Reading a nanobody interface on glutaredoxin

The binder covers a surface of Porcincola intestinalis glutaredoxin made of loops and short stretches of helix, where acidic side chains lie alongside tyrosines and prolines.

Target: MKQVKAFILSGCPYCKKARLAYNELCENNASYREVPVDWILEDQQPDIADQYDYYYTPTMYVDEQKVYESHPGQTYEEIRDEVEKVLKAALA

Starting nanobody: EVQLVESGGGVVQPGGSLRLSCVASRITFEESNNAWYRQTPGNQRDWLATILTDGTKKYADSVKGRFTVSRDNAKNTVYLQMNSLRPEDTALYYCRDLFFQYWGQGTLVTVSS

Predicted complex (target, then binder):
Amino acid sequence: MKQVKAFILSGCPYCKKARLAYNELCENNASYREVPVDWILEDQQPDIADQYDYYYTPTMYVDEQKVYESHPGQTYEEIRDEVEKVLKAALA
Amino acid sequence: EVQLVESGGGVVQPGGSLRLSCVASRITFEESNNAWYRQTPGNQRDWLATILTDGTKKYADSVKGRFTVSRDNAKNTVYLQMNSLRPEDTALYYCRDLFFQYWGQGTLVTVSS
């Protein structure tokens, strides 16, 4: 089972939606709860975040390979689909 | 629409100083964490400094002791004071709002003898 690193920023609306989507997915599928997810606050740990190549949060890596990077204008449903793709990639 | 505009870049000799400014429209810097980055051609951006809403400041090791980030809430402006500049500090410098994640257009700093 692969590890997920999820880079977020404090107060970021897209990051809040990604967290809500993650919780929803885990409530509806217990297998998703088994995926180890490390939620990393870029603004608190900018030195860690600087080692990764992204411009927008949330950004999610599966075993150091970027699977999802946010962009402006994403809906909750779009974000949930991307988070599910990340969780599925980690379970594969 | 939200805009972040950097200014204060220019050409300076090694050992010199510059102060960069980042002015925001339509967002309030007082309520947001802010950061400075730089980028050279063909490379990823490098994080330099972060200022949190509570005034906490964080710096990359490469600039600690030489660069200072600050914020003037009355002017809705974030600053980067750059001292003891070196040729390797030559780059395009960006500010970023960490709440809505707006990026500025960048201001060029050239340090050359």

Every structure and outcome here is computed, and none is measured. Numbering runs sequentially along each chain, with no antibody scheme. Edited residues always belong to the binder, and each step is built on and compared with the best design so far.

Step 1 makes N34T in CDR1 and T53V in CDR2, where neither residue steadily touches the target. True or false: this variant would outperform the starting design?

Prediction: False, the two would roughly tie. The new side chains also make no steady contact, which probably explains it. Neither edit is kept.

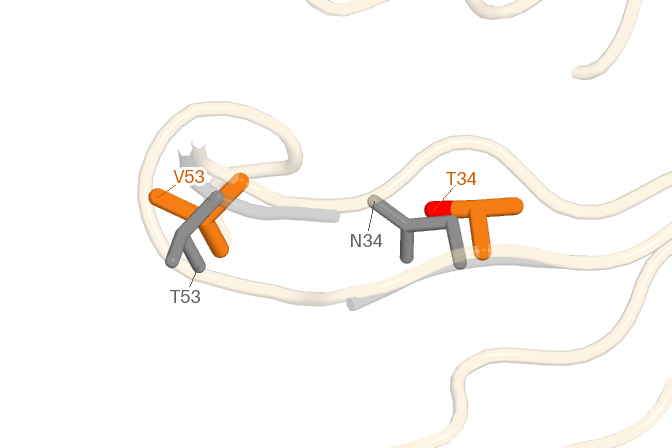
N34T and T53V, with old side chains gray and new ones orange; target residues, blue in close-ups, are too distant to draw. Each close-up shows one of several predicted models, with close polar atoms joined by dashes; only those that persist from model to model count as bonds in the text.

Step 2 makes L98I, F99Y and F100V in CDR3. L98 rests on target L9, F99 on target G11 and P13, and F100 has no steady partner. Is the binder predicted to become stickier?

Prediction: No, less sticky. No reliable placement emerges, so contacts cannot say which edit is responsible.

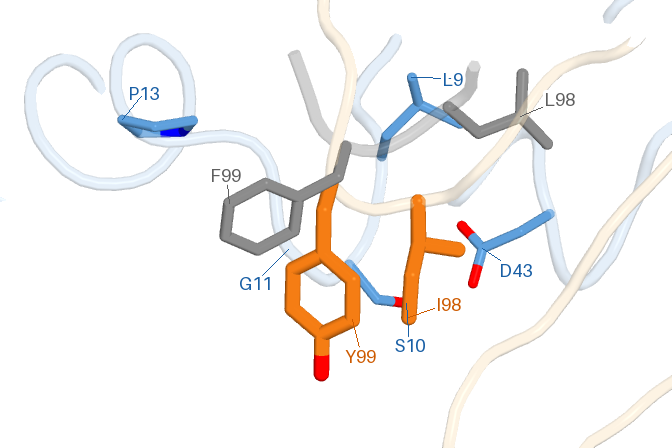
L98I and F99Y beside target L9, G11 and P13.

Step 3 makes N33S in CDR1, with T50R and L52M in CDR2. N33 hydrogen-bonds to target D43, which T50 and L52 only graze. Would you expect a destabilised complex?

Prediction: Yes, likely destabilised, with an uncertain binding position. Arginine might suit this acidic patch by charge, but its bulk or a lost hydrogen bond could outweigh that.

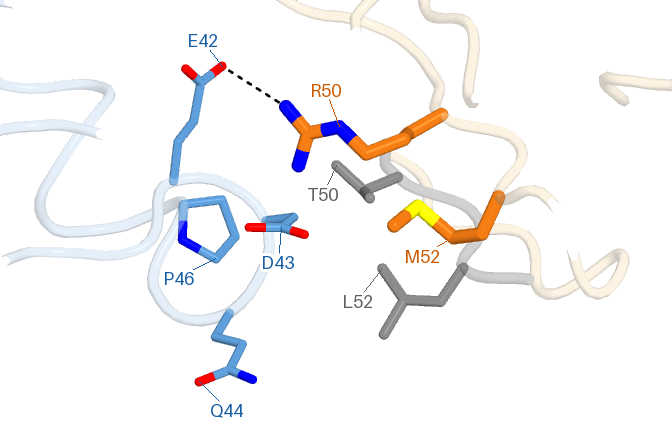
T50R and L52M beside target D43, Q44 and P46.

Step 4 makes N33D and F99G, at the same contacts with target D43 and with target G11 and P13. Does this improve modelled binding, or is it a liability?

Prediction: It's a liability. D33 puts negative charge near target D43, and G99 hardly reaches its patch. Binder W47 and K58 also lose contacts, though K58 finds the target D43 backbone. Repulsion and lost packing probably both contribute.

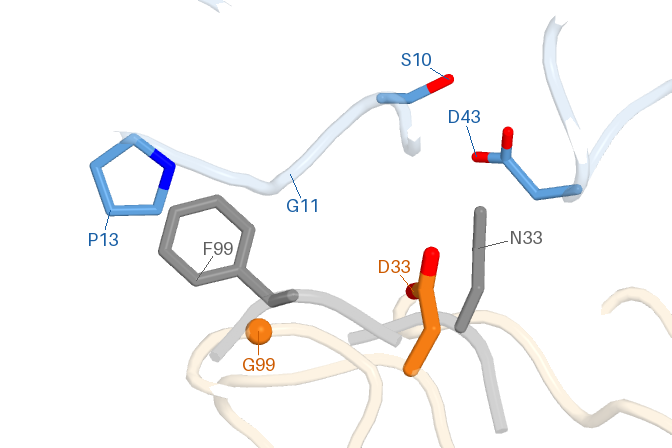
F99G and N33D beside target G11, P13 and D43.

Step 5 makes L52N, F99L and Q101V. L52 grazes target D43 and Q44, and F99 covers target P13. Q101, in CDR3, lies against target L9 and Y56 and hydrogen-bonds to target T57. How does recognition change?

Prediction: It worsens greatly, leaving no dependable arrangement. Valine's side chain cannot hydrogen-bond and leucine lacks a ring, either of which may matter.

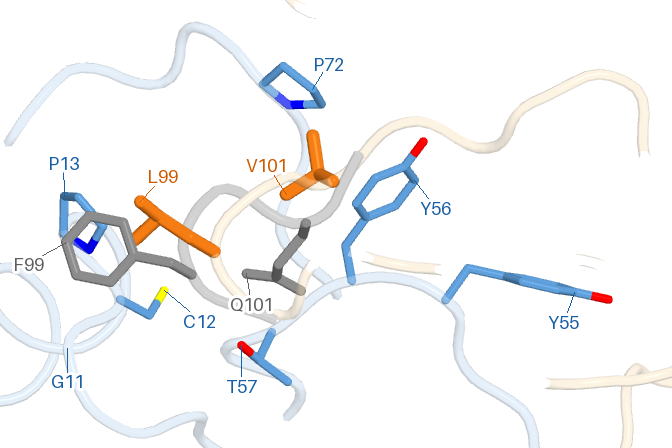
F99L and Q101V laid onto the earlier pose, near target P13, Y56 and T57.

Step 6 makes N33S, K58R and F99W. N33 bonds to target D43 and F99 covers target P13, while K58, in CDR2, touches target P46 and hydrogen-bonds to the target Q44 backbone. True or false: this would beat the best design so far?

Prediction: False, it would fall far behind, and its placement is unclear. The larger side chains may fit poorly, but no edit is isolated.

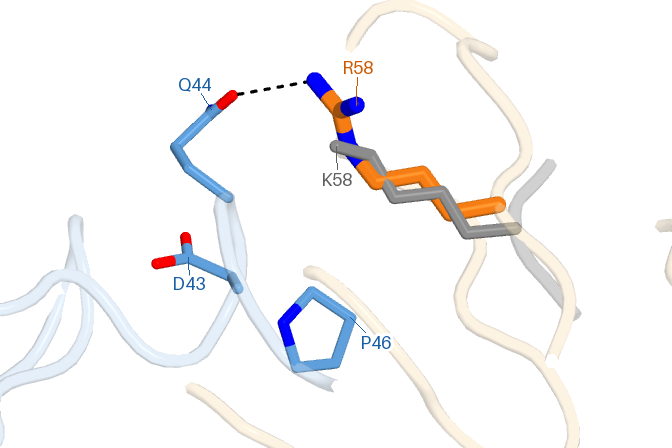
K58R beside target D43, Q44 and P46.

Step 7 makes L52F, R96F and F99Y. L52 skims the target and F99 covers target P13. R96, in CDR3, forms a salt bridge with target E42 and a hydrogen bond to the target Y55 backbone. Should the binder be stickier?

Prediction: No, far less sticky, with no convincing fit. Phenylalanine cannot supply arginine's polar interactions, making R96F a plausible cause.

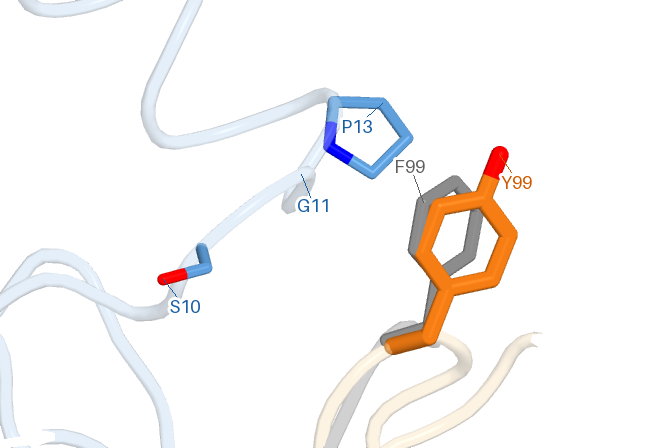
F99Y laid onto the earlier pose, near target S10, G11 and P13.

Step 8 makes L52V, R96W and L98N. L52 is peripheral, R96 pairs with target E42, and L98 leans on target L9. Would you expect this to destabilise the complex?

Prediction: Yes, likely severely. The binder has no settled position, perhaps because it loses both a charge pair and a greasy contact.

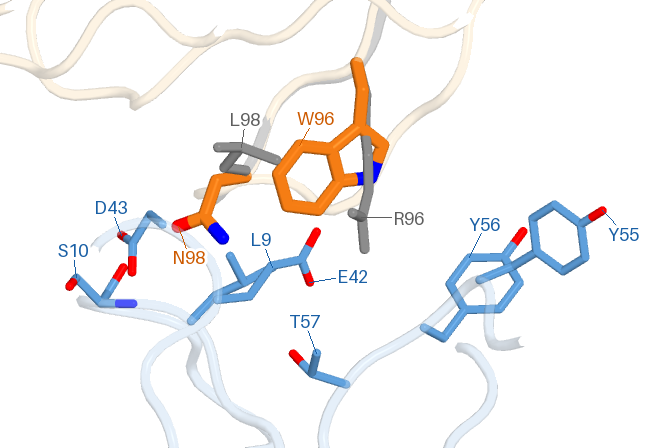
R96W and L98N laid onto the earlier pose, near target L9, E42 and Y55.

Step 9 makes L52W and K58F, where L52 brushes target D43 and K58 meets target Q44 and P46. Is this an expected gain or a liability?

Prediction: A liability, with the docking left uncertain. Bulky rings may suit this acidic edge poorly, especially at the cost of a positive charge.

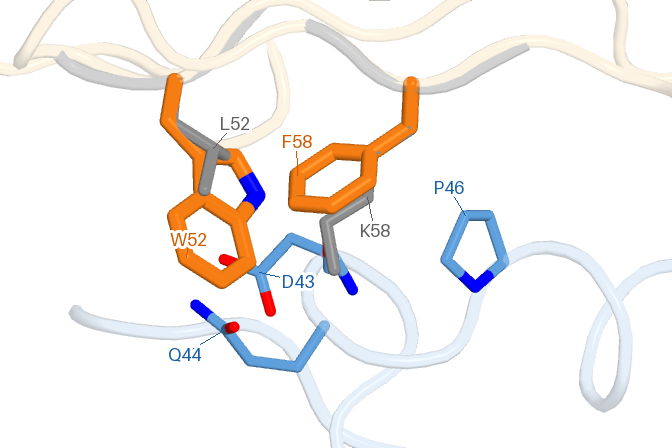
L52W and K58F laid onto the earlier pose, near target D43, Q44 and P46.

Step 10 makes T56S in CDR2 and F99Y. T56 has no steady contact, and F99 sits on target G11 and P13. How does recognition change?

Prediction: It improves, and both edits carry forward. S56 stays free and Y99 keeps the same packing. Binder framework residue R45 gains a salt bridge to target E42 and hydrogen bonds to target Y52 and Y54, while binder N33 and K58 lose hydrogen bonds. A small shift in seating may explain the gain. It also suggests that F99Y's companions caused the trouble in steps 2 and 7.

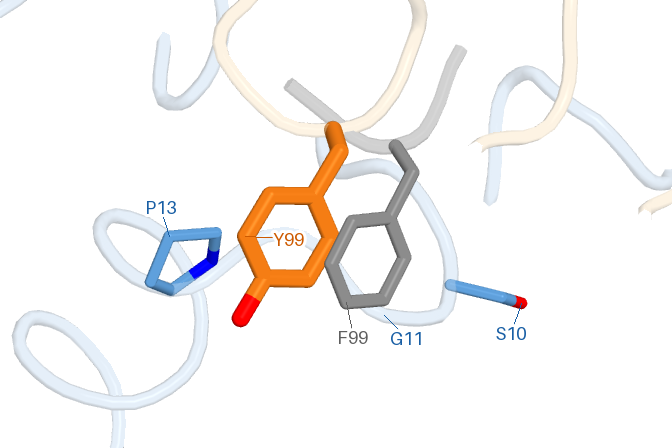
F99Y beside target S10, G11 and P13.

Step 11 makes F29L in CDR1 and L52T, neither at a steady contact in the current design. True or false: this would outperform the best design so far?

Prediction: True, and both edits are kept. Neither new residue engages the target, but binder Q44 now meets target Y52 and binder R45 bonds to the target A49 backbone. The effect is presumably indirect.

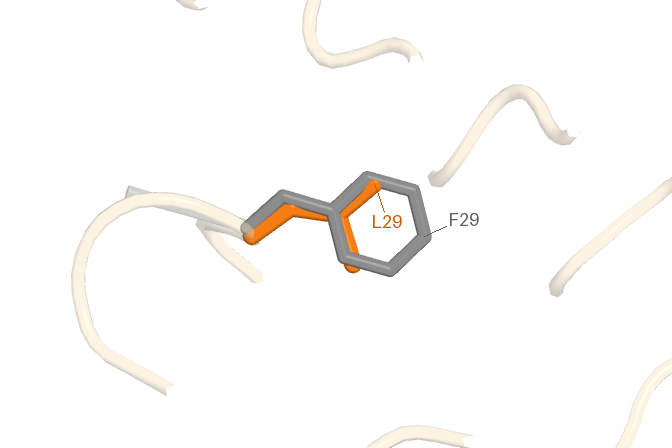
F29L, with no target residue near enough to draw.

Step 12 makes L98Y, Y99R and Q101R. The old residues contact target L9, target G11 and P13, and target Y56 and T57, respectively. Is a stickier binder expected?

Prediction: No, a far less sticky one, without a trustworthy placement. Long charged side chains probably suit these uncharged partners badly.

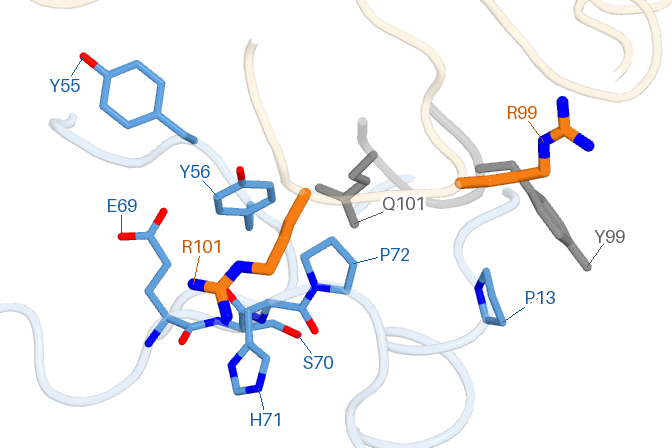
Q101R and Y99R laid onto the earlier pose, near target P13, Y56 and P72.

Step 13 makes R96E and Y99N. R96 pairs with target E42, and Y99 covers target G11 and P13. Would you expect a destabilised complex?

Prediction: Yes, likely badly so, with no clear binding position. Glutamate could repel target E42, and asparagine offers little packing surface.

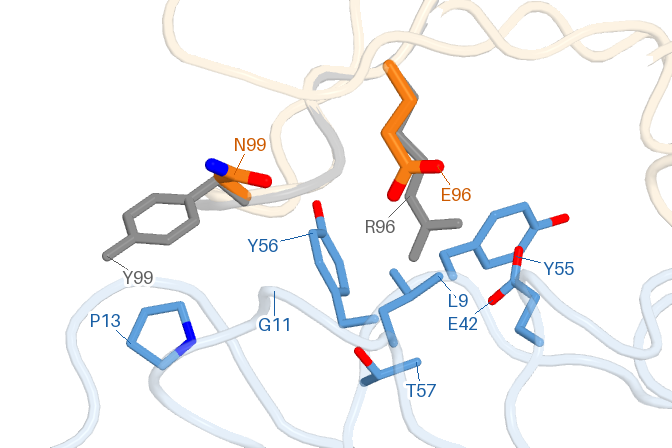
Y99N and R96E laid onto the earlier pose, near target P13, E42 and Y55.

Step 14 makes L98I and F100Y. L98 touches target L9, and F100 now rests on target P13 and Y14. Does this help modelled binding or hurt it?

Prediction: Neither; it's about neutral, and is not kept. I98 adds target C12, while Y100 leaves its patch and only brushes target P72. These and other traded contacts seem to cancel.

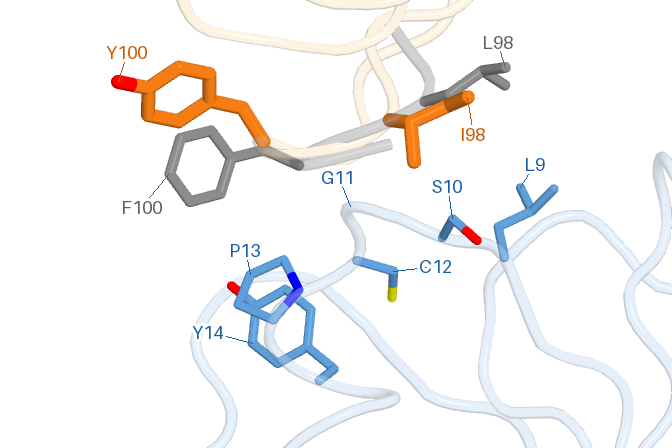
L98I and F100Y beside target L9, C12, P13 and Y14.

Step 15 makes E30G and E31D in CDR1, plus F100W. The glutamates have no steady partners, and F100 lies on target P13 and Y14. How does recognition change?

Prediction: It improves, and all three edits carry forward. G30 and D31 stay free, while W100 holds the same patch. Its broader ring may cover proline and tyrosine better, though the CDR1 edits could share the credit.

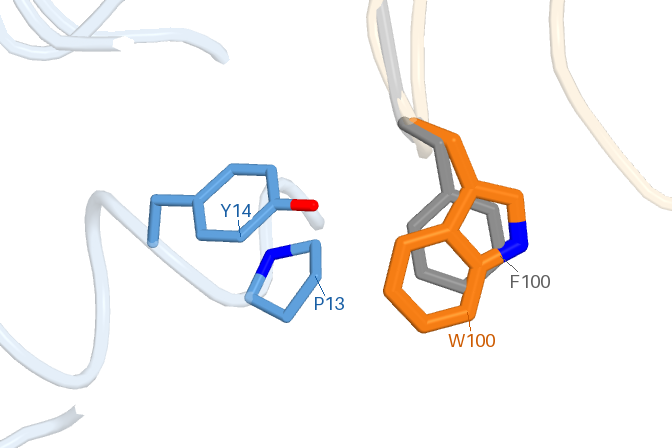
F100W beside target P13 and Y14.

Step 16 makes Y99R and Q101K. Y99 covers target G11 and P13, and Q101 touches target Y56 and hydrogen-bonds to target T57. True or false: this would beat the best design so far?

Prediction: False, it would do far worse, with no reliable fit. Lysine cannot both donate and accept hydrogen bonds as glutamine does, and losing the ring at 99 may also hurt.

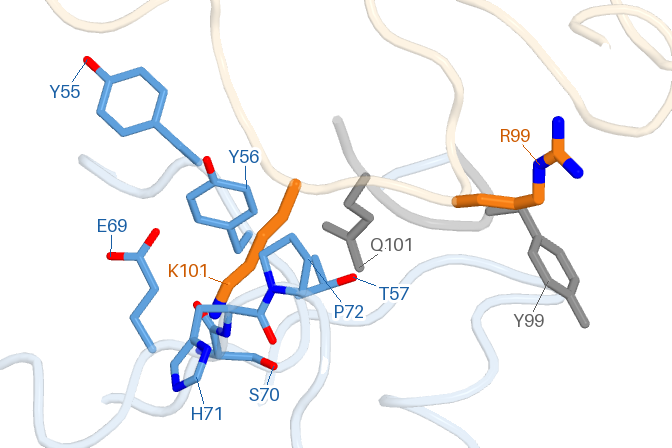
Q101K and Y99R laid onto the earlier pose, near target Y56, T57 and P72.

Step 17 makes L98I and Y99F, where L98 meets target L9 and Y99 meets target G11 and P13. Is the binder predicted to become stickier?

Prediction: No, far less sticky. I98 again adds target C12, but F99 keeps only target P13. Binder W100 loses its packing, and binder Q101 loses its bond to the target T57 side chain. Despite gains elsewhere, these conservative edits appear to unsettle CDR3 together.

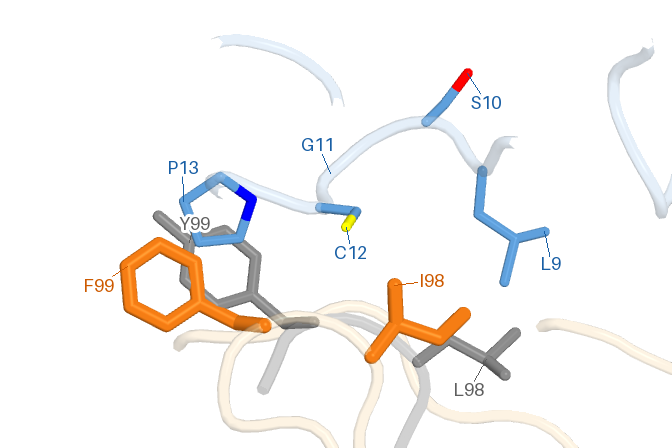
Y99F and L98I beside target L9, G11, C12 and P13.

The best design overall comes from step 15 and carries F29L, E30G, E31D, L52T, T56S, F99Y and F100W. It is predicted to bind far better than the start, with a confidently modelled interface.

Final nanobody: EVQLVESGGGVVQPGGSLRLSCVASRITLGDSNNAWYRQTPGNQRDWLATITTDGSKKYADSVKGRFTVSRDNAKNTVYLQMNSLRPEDTALYYCRDLYWQYWGQGTLVTVSS

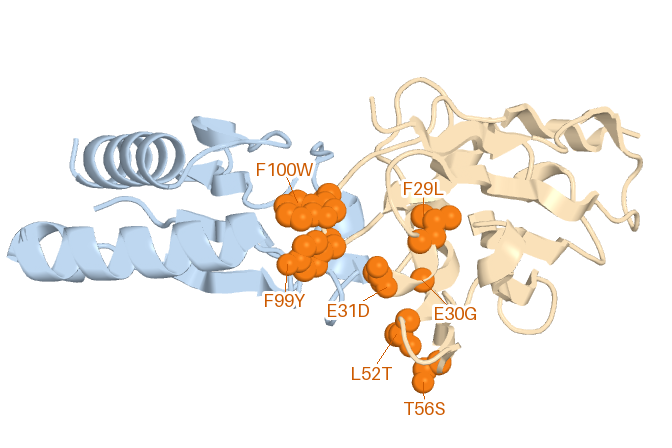
The final complex, with the target pale blue, the binder pale orange and changed side chains as orange spheres.

What does this target want from a binder? In CDR3, the predictions favor arginine at 96 for target E42, leucine at 98 for target L9, tyrosine at 99 for target G11 and P13, tryptophan at 100 for target P13 and Y14, and glutamine at 101 for target T57. These preferences are inferred from grouped edits.

The unedited framework carries much of the remaining interface. Binder Y37 and R45 engage target E42, binder Q39, R45 and W103 hold target Y55, and binder W47 rests on target P46. Binder D46 remains near the like-charged target D50, an untested possible weakness.

The predictions argue against acidic side chains facing target E42 or D43, against replacing R96 or Q101, and against removing the ring at 99. Positive charge alone does not appear to be enough, even on this acidic surface.